# Mutating a minibinder against a Chloroflexota DUF2283 protein

The target was a DUF2283 domain-containing protein from a Chloroflexota bacterium: MEPVLPLSEDMADAIEVRVNEVGDILYLRFLRAKIATGREFGDWRNLDYDSEGRLIGVELIGLPRGVSLRGLPEADRIREALIAHGPPKLRVEGYEVFHPLNEPAPTV

The starting design was an 83-residue minibinder: MFYIFKGVIVSKVELELIHRVLAIAEKHEIPESSLEEFVKELQNAKSEEEVKSLIKKLFNKHGVSLGSNIKDALLEVIKKKFQ

Here is the predicted structure of the unmutated complex.
């Protein structure tokens, strides 16, 4: 009798999610490759490509205001990754992504 | 109120600017030493034009071209610094 093991097929785990220290810029990386070119894709959204034209990642700017995922390549996959693995303050409401500014710790 | 970034004392606005610059620098794998130089030079900048020049110097040294989305985001903070 063979045991039945759960299979993990969550493609969202393949996308690296990083929000900068201030909390206002989100980077989603699909590939570990050097950025060769970038393209603006609507308001506050940038797409980065490697030298072979493969999509490396997506940059979303202005998270406190909210940034739309609509129309992005892999939009559904991105949405799932943000819900599953986004940092605690990141909010996804439909296809809109929000993050408040982080308050840095003062010193001296 | 003051903050520390890599051993340098900075204002809240300067920290905001540094972290936006850092987000771009990190994705392009710009060396940490270049960022540290930028931060030190930022302390002596006395105008918006000087800050813009420092940012251009950093990214041009590493072959990085900035798009308008990022330039606008940086400009918002640069203007705050000199208000």
């Amino acid at each position: 009798m063979e045991p039945v093991l759960p299979l993990s097929e969550d493609m969202a785990d393949a996308i690296e999610v990083r929000v900068n220290e201030v909390g206002d810029i989100l980077y989603l990386r699909f590939l570990r490759a050097k950025i060769a070119t970038g393209r603006e894709f609507g308001d506050w959204r940038n797409l980065d490509y490697d030298s072979e034209g493969r999509l490396i990642g997506v940059e979303l700017i202005g998270l406190p205001r909210g940034v739309s995922l609509r129309g992005l390549p892999e939009a559904d996959r991105i949405r799932e990754a943000l819900i599953a693995h986004g940092p605690p303050k990141l909010r996804v409401e439909g296809y809109e992504v929000f993050h408040p500014l982080n308050e840095p710790a003062p010193t001296v | 109120m003051f903050y520390i970034f890599k051993g340098v004392i900075v204002s809240k606005v300067e920290l905001e600017l540094i972290h936006r610059v850092l987000a771009i620098a990190e994705k392009h794998e710009i060396p940490e030493s270049s960022l540290e130089e930028f931060v030190k030079e930022l302390q002596n900048a006395k105008s918006e034009e000087e800050v813009k020049s420092l940012i251009k110097k950093l990214f041009n040294k590493h072959g990085v071209s900035l798009g308008s989305n990022i330039k606008d985001a940086l400009l918002e903070v640069i203007k705050k610094k000199f208000q």

The site centred on the target's strands. Binder helix 1 lay against them, pairing Arg20 with target Asp24, and Lys27 with target Asp48 and Glu59. Binder helix 4 met target Glu40, Trp44 and Ile61, while the binder's N-terminus followed the target's C-terminal tail.

All structures and binding outcomes here were predicted by computer, and none was measured. Each mutant was compared with the parent sequence, meaning the best design up to that point.

## Helices 1 and 4 on the target's strands

As a result of p.Glu16Leu/p.His19Tyr, predicted affinity held about level. In helix 1, Glu16 had only grazed target Val22 and Leu101, whereas Leu16 settled against that valine. Tyr19 rested on target Glu21 and Val22, as histidine had. The extra hydrophobic contact brought no evident benefit, and neither mutation was kept.

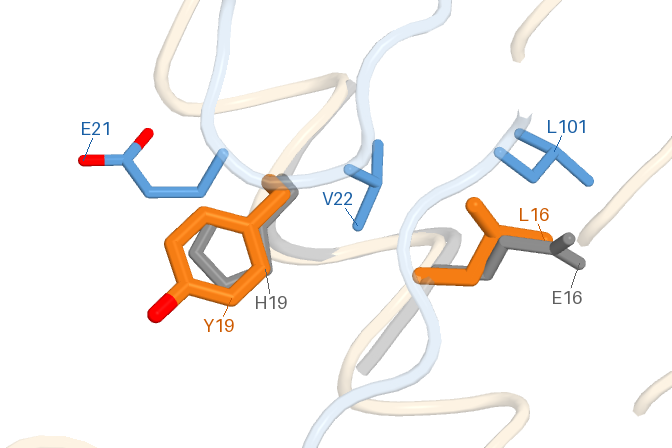
The p.Glu16Leu/p.His19Tyr mutations, with old side chains in gray, new ones in orange, and target Glu21, Val22 and Leu101 in blue. Only one of the repeated predictions is pictured each time, with dashes for its possible hydrogen bonds; the text counts only contacts that most of the models share.

When p.Ile70Gln was put into the binder, predicted affinity rose. This helix 4 position traded packing against target Ile61 for a hydrogen bond to target Glu59. An amide probably suited the neighbourhood of that carboxylate better than a hydrocarbon did. The mutant became the parent sequence.

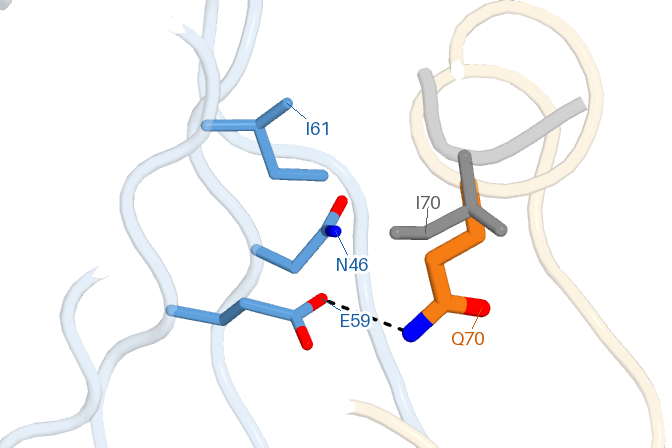
The p.Ile70Gln mutation beside target Asn46, Glu59 and Ile61.

The p.Arg20Ala/p.Ala23Asn/p.Gly67Ala mutant's computed affinity seemed far lower than the parent sequence's. Arg20 had paired with target Asp24, Ala23 had nestled against target Asn20 and Ile25, and loop residue Gly67 had brushed target Glu40. The mutant could not be placed reliably on the target, so loss of the salt bridge was only a plausible cause.

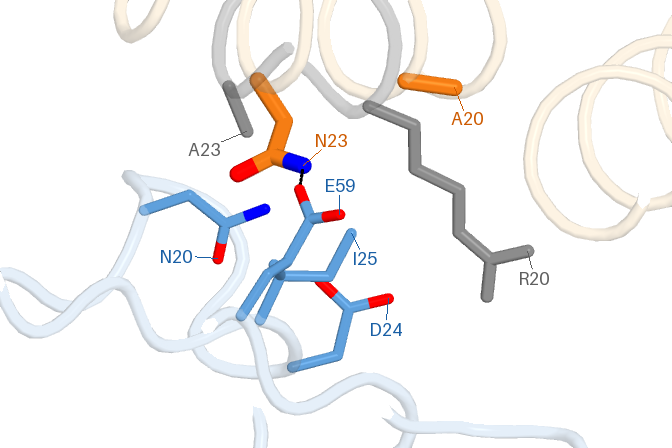
The p.Arg20Ala/p.Ala23Asn mutations with target Asn20, Asp24, Ile25 and Glu59.

Swapped into the parent sequence, p.Met1Val/p.Phe2Gln/p.Lys27Tyr severely impaired predicted binding. Met1 and Phe2 had held the target's tail at Pro106 and Thr107. Lys27, besides its salt bridges, had lain against target Tyr27 and Ile35. No dependable bound structure emerged, though removing a positive charge from an acidic patch may have contributed.

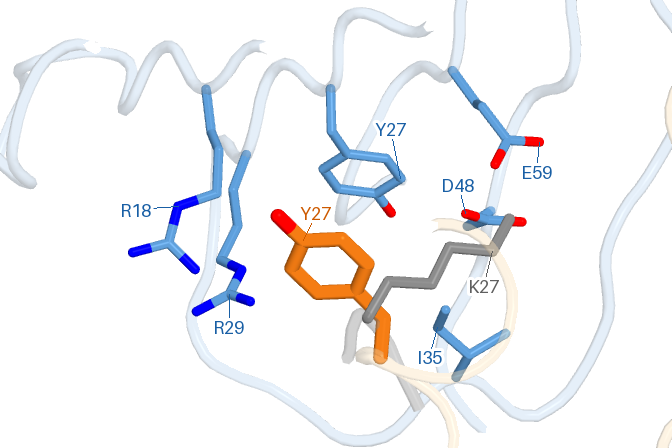
The binder's p.Lys27Tyr mutation among target Tyr27, Ile35, Asp48 and Glu59.

Consider p.Leu15Ala/p.Lys27Val. Relative to the parent sequence, modelled affinity was greatly lowered, and the binder's placement was again uncertain. Alanine offered less surface where Leu15 had touched target Pro104, and valine could not replace lysine's salt bridges. Either helix 1 mutation could have been responsible.

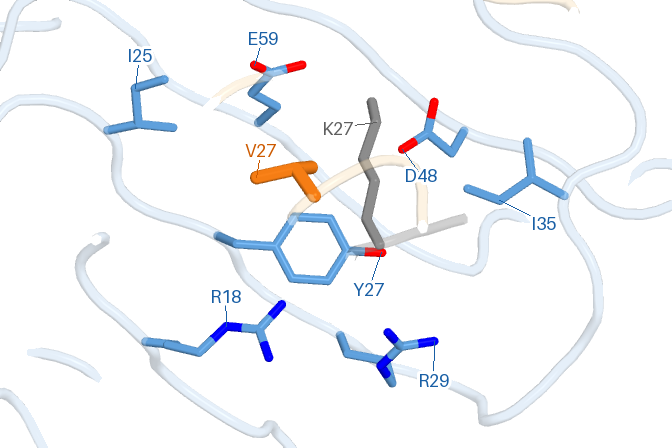
The p.Lys27Val mutation with target Ile35, Asp48 and Glu59.

As a result of p.Leu22Glu/p.Leu74His, predicted affinity increased, and both mutations were carried forward. Neither position, in helices 1 and 4 respectively, touched the target consistently before or after. Elsewhere, binder Asn69 gained packing against target Glu40, while other contacts slipped, including a hydrogen bond from binder Ser68 to that glutamate. The contacts did not explain the gain.

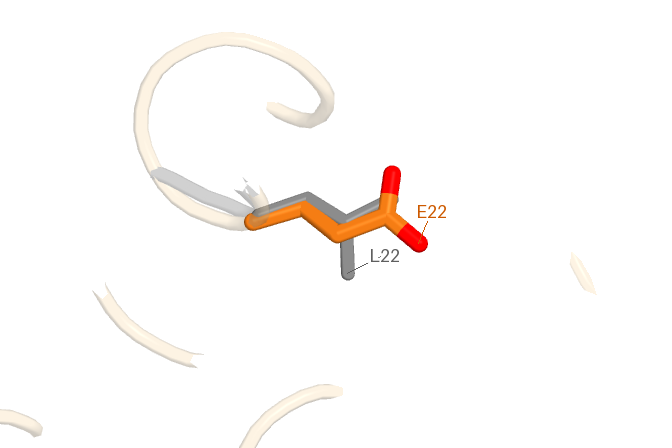
The p.Leu22Glu mutation, with no target residue near enough to draw.

## The target's tail and loops

When p.Phe2Leu/p.Leu15Tyr/p.Ser68Lys went into the binder, computed affinity rose. Leu2 kept the backbone pairing with target Thr107 and added backbone pairing and packing with target Val108. Tyr15 reached target Val22 as well as Pro104, and Lys68 preserved serine's backbone hydrogen bond to target Glu40. Binder Tyr3 and Ile4 also gained hydrogen bonds to the tail. A better-seated tail was a likely reason, although no single mutation could be credited. All three entered the parent sequence.

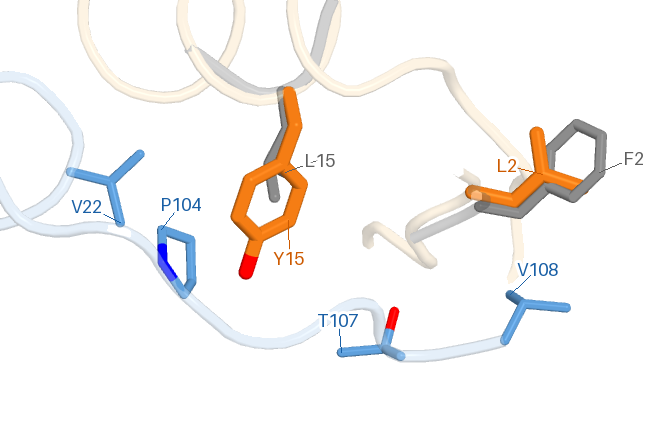
The p.Phe2Leu/p.Leu15Tyr mutations beside target Val22, Pro104, Thr107 and Val108.

The p.His28Phe mutant's predicted affinity appeared about the same as the parent sequence's. Either ring at this helix 1 position leaned on target Ile35, suggesting that the contact did not depend on histidine's polar nitrogens. His28 stayed.

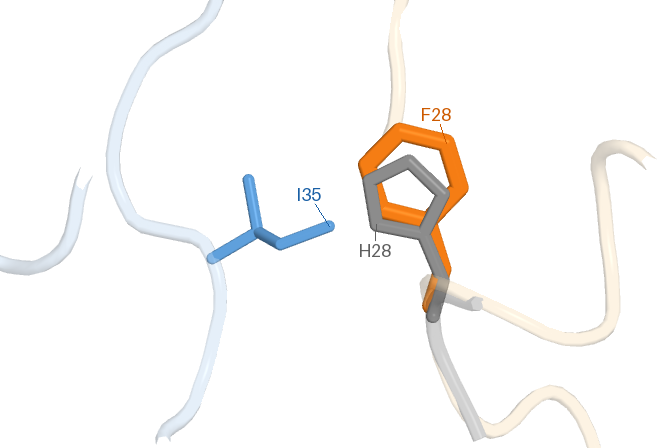
The p.His28Phe mutation next to target Ile35.

## Charged patches beneath the helices

Introduced into the parent sequence, p.Lys27His/p.Glu76Asp sharply weakened modelled binding. His27 hydrogen-bonded to target Glu59 but gave up lysine's salt bridges and its contact with target Ile35. In helix 4, Glu76 had formed a salt bridge with target Arg65, which Asp76 did not maintain. Both replacements were shorter, and histidine is mostly neutral, so reach and charge may each have mattered.

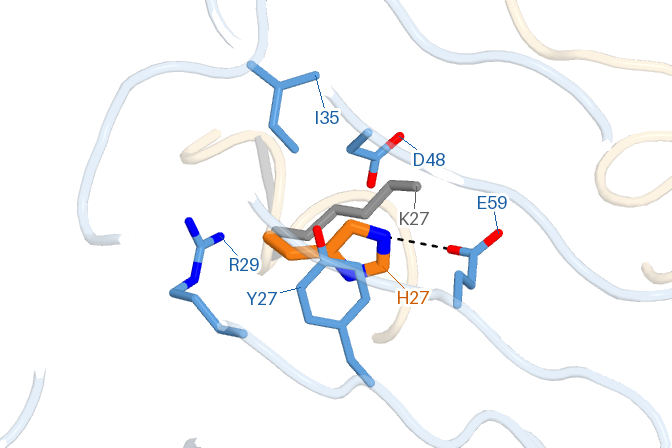
The p.Lys27His mutation among target Arg29, Ile35, Asp48 and Glu59.

Take p.His19Ala/p.Lys27Arg. Expected affinity was much lower than the parent sequence's. Ala19 still touched target Val22 but no longer packed against target Asn20. Arg27 retained the salt bridges, yet its backbone lost a hydrogen bond to target Arg29, and binder Arg20 and Ala23 came away from target Ile25. Helix 1 may have sat less snugly despite keeping its charge.

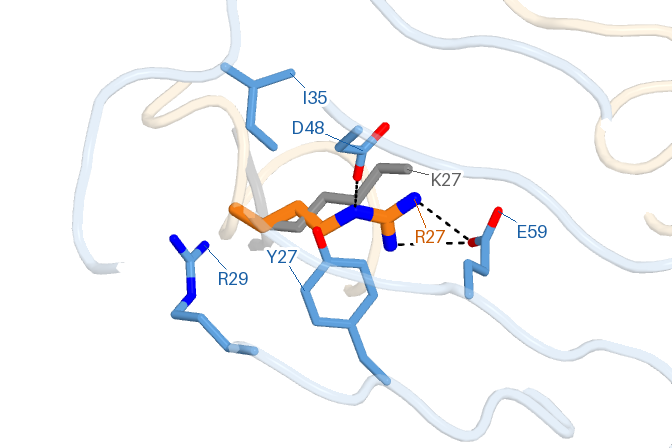
The p.Lys27Arg mutation with target Arg29, Asp48 and Glu59.

As a result of p.Ile24Gln/p.Gly67Glu, predicted affinity decreased. Gln24 in helix 1 rested on target Ile25, as isoleucine had. In the loop, Glu67 placed a carboxylate against target Glu40, which glycine had scarcely reached, and binder Asn69 exchanged hydrogen bonds to the backbone of target Gly42 and Trp44 for bonding to that of Asp43. Repulsion was a reasonable suspect, though the more polar position 24 could have contributed.

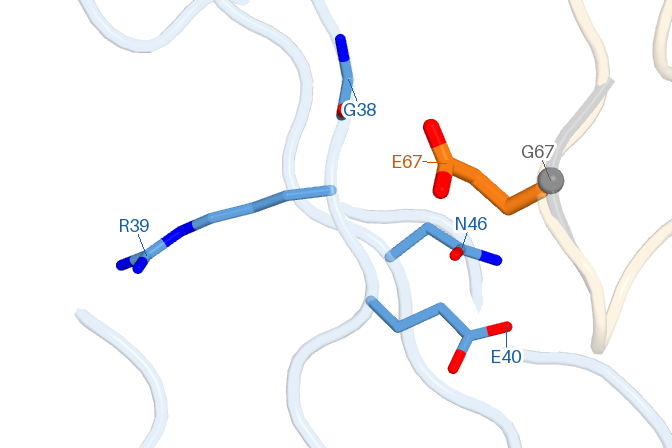
The p.Gly67Glu mutation near target Gly38, Arg39, Glu40 and Asn46.

When p.Ile9Val/p.Arg20Glu/p.Ala23Glu was put into the binder, computed affinity fell steeply. Val9, in strand 2, lost a marginal contact with target Val108. Glu20 lost arginine's salt bridge to target Asp24, hydrogen bond to target Gly23 and packing against target Ile25. Glu23 gained a salt bridge to target Arg18 and a hydrogen bond to target Asn20. Reversing the charge at binder position 20 may have outweighed these gains, or position 23 may have been crowded.

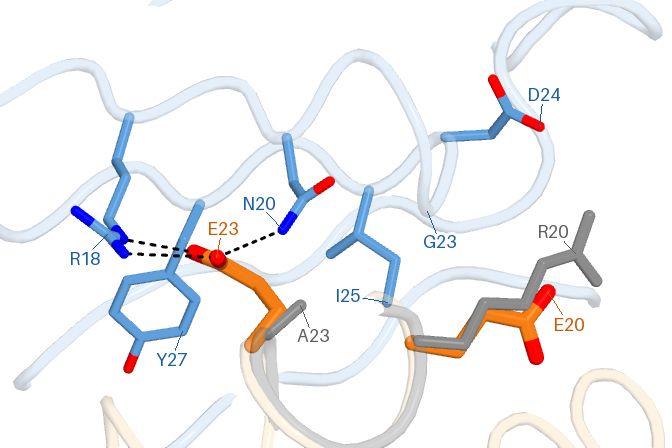
The binder's p.Arg20Glu/p.Ala23Glu mutations beside target Arg18, Asn20, Gly23, Asp24 and Ile25.

## The binder's N-terminus and its helices

The p.Leu2Trp/p.Ile4Tyr/p.Glu76Lys mutant's modelled affinity seemed lower than the parent sequence's. Trp2 lost the backbone pairing with target Val108, and packing at strand 1 position 4 moved from that valine to target Thr107. Lys76 touched target Trp44 but faced target Arg65 with a like charge, and the bridge from binder Arg20 to target Asp24 disappeared. Bulk at the tail and poorer charge pairing were both possible causes.

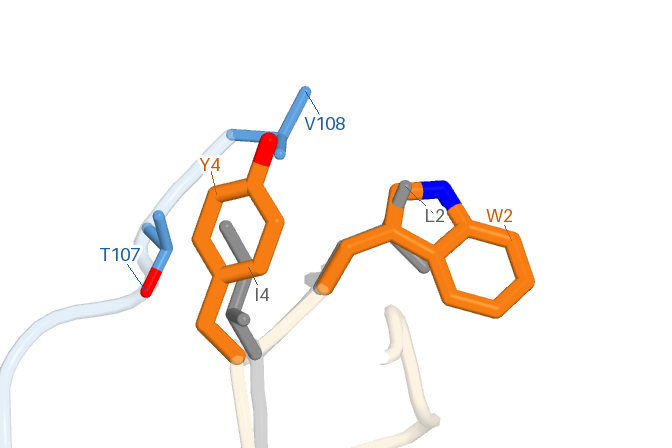
The p.Leu2Trp/p.Ile4Tyr mutations alongside target Thr107 and Val108.

Swapped into the parent sequence, p.Ile4Val/p.Arg20His/p.Ala23Asn greatly impaired predicted binding. Val4 let go of the tail, and binder Leu2 and Tyr3 lost contacts there too. His20 offered target Asp24 a hydrogen bond in place of a salt bridge, while Asn23 left target Asn20 and bonded to target Glu59. The loss probably reflected weakening in both regions.

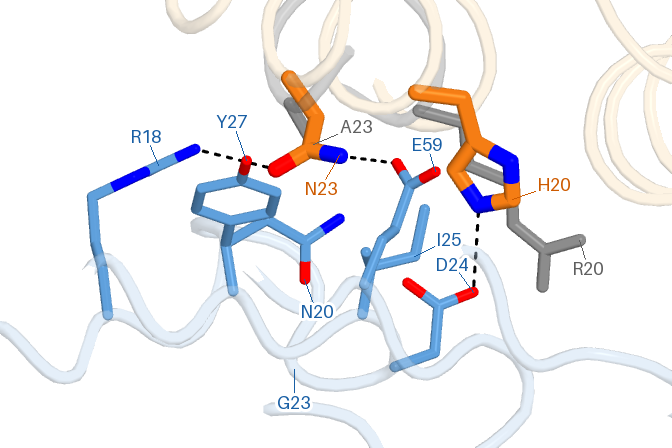
The p.Arg20His/p.Ala23Asn mutations with target Asn20, Asp24, Ile25 and Glu59.

Consider p.Leu2Lys/p.Lys27Arg. Relative to the parent sequence, computed affinity was lowered. Lys2 kept none of leucine's steady contacts with target Thr107 and Val108. Arg27 again preserved the salt bridges without the backbone hydrogen bond to target Arg29. A charged residue may have suited the tail poorly, and arginine's broader tip may have shifted helix 1.

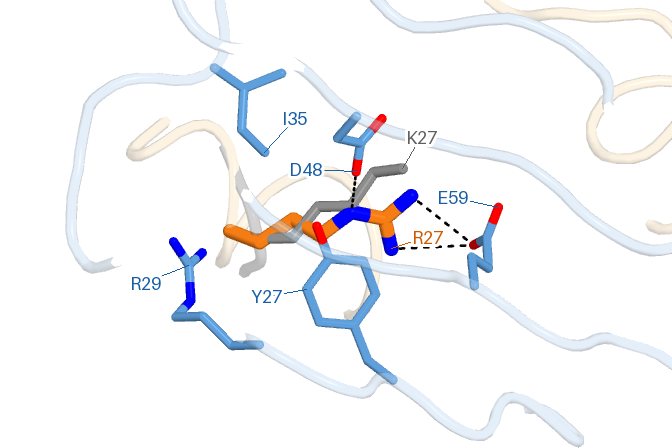
The p.Lys27Arg mutation among target Arg29, Ile35, Asp48 and Glu59.

As a result of p.Asn69Ile, predicted affinity held roughly steady. In helix 4, Asn69 had hydrogen-bonded to target Glu40 and Asn46 and to the backbone of target Gly42, Trp44 and Arg45. Ile69 instead packed against target Glu40, Trp44, Arg45, Asn46 and Ile61. Broader packing apparently offset the lost bonds, perhaps because burying an amide also costs its hydrogen bonds to water. Asn69 was retained.

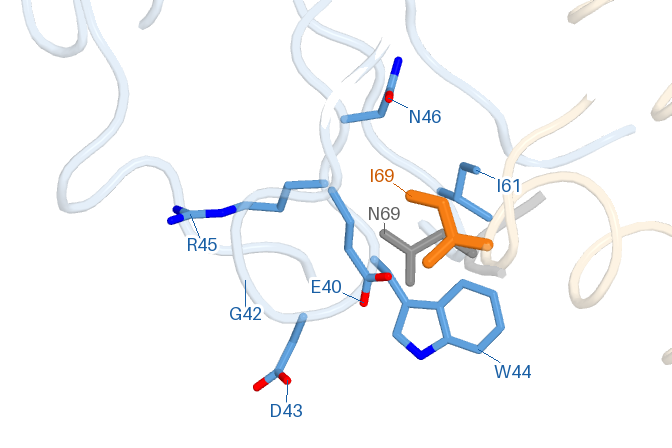
The p.Asn69Ile mutation beside target Glu40, Trp44, Arg45, Asn46 and Ile61.

When p.Met1Trp/p.Leu2Phe/p.Lys27His went into the binder, modelled affinity fell. Trp1 added packing against target Val108, but Phe2 lost backbone pairing with that residue, and binder Ile4 lost its hold on the tail. His27 again lacked the salt bridges to target Asp48 and Glu59. The added aromatic surface apparently could not make up for these losses.

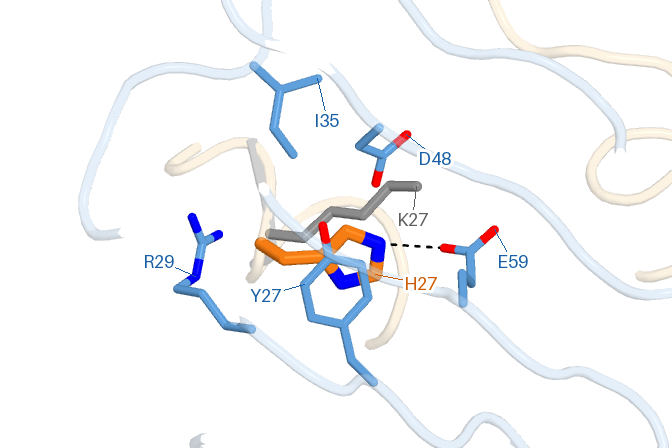
The p.Lys27His mutation with target Ile35, Asp48 and Glu59.

## The whole interface

The best design carried p.Phe2Leu/p.Leu15Tyr/p.Leu22Glu/p.Ser68Lys/p.Ile70Gln/p.Leu74His and was predicted to bind far better than the starting design, with a confidently modelled interface.

Its sequence was: MLYIFKGVIVSKVEYELIHRVEAIAEKHEIPESSLEEFVKELQNAKSEEEVKSLIKKLFNKHGVSLGKNQKDAHLEVIKKKFQ

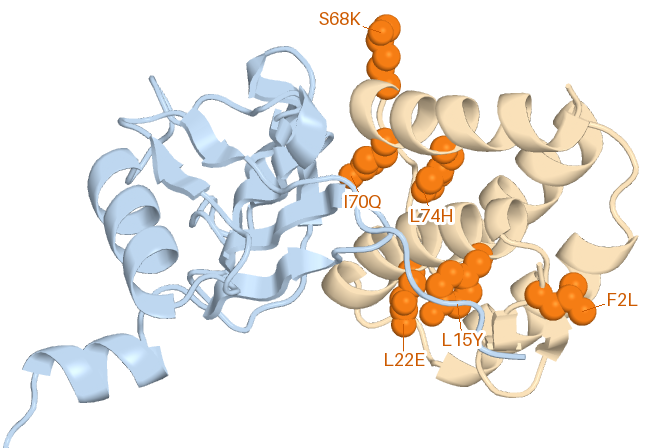
The final complex, with the target in pale blue, the binder in pale orange, and side chains that differ from the start as orange spheres.

On binder helix 1, the predictions favored positive charges facing the target's acids: Arg20 at target Asp24, and Lys27 at target Asp48 and Glu59, with a small Ala23 between them. Every mutant that replaced these residues fared worse, even with arginine at position 27, although each also carried other mutations. Position 28 accepted either ring tried.

On helix 4, they favored glutamine at position 70 bonding to target Glu59, the only gain traced to a single mutation, and probably a glutamate at 76 reaching target Arg65. Position 69 accommodated either hydrogen bonding or hydrophobic packing. Along the target's tail, they favored binder Leu2 and Ile4, combining backbone hydrogen bonds with aliphatic packing, supported by Tyr3 and Tyr15. Binder Glu22 and His74 helped as a pair for reasons that remained unclear.

The combined mutants argued, more tentatively, against acids facing target Asp24 or Glu40, a positive charge facing target Arg65, and bulky or charged residues at binder position 2.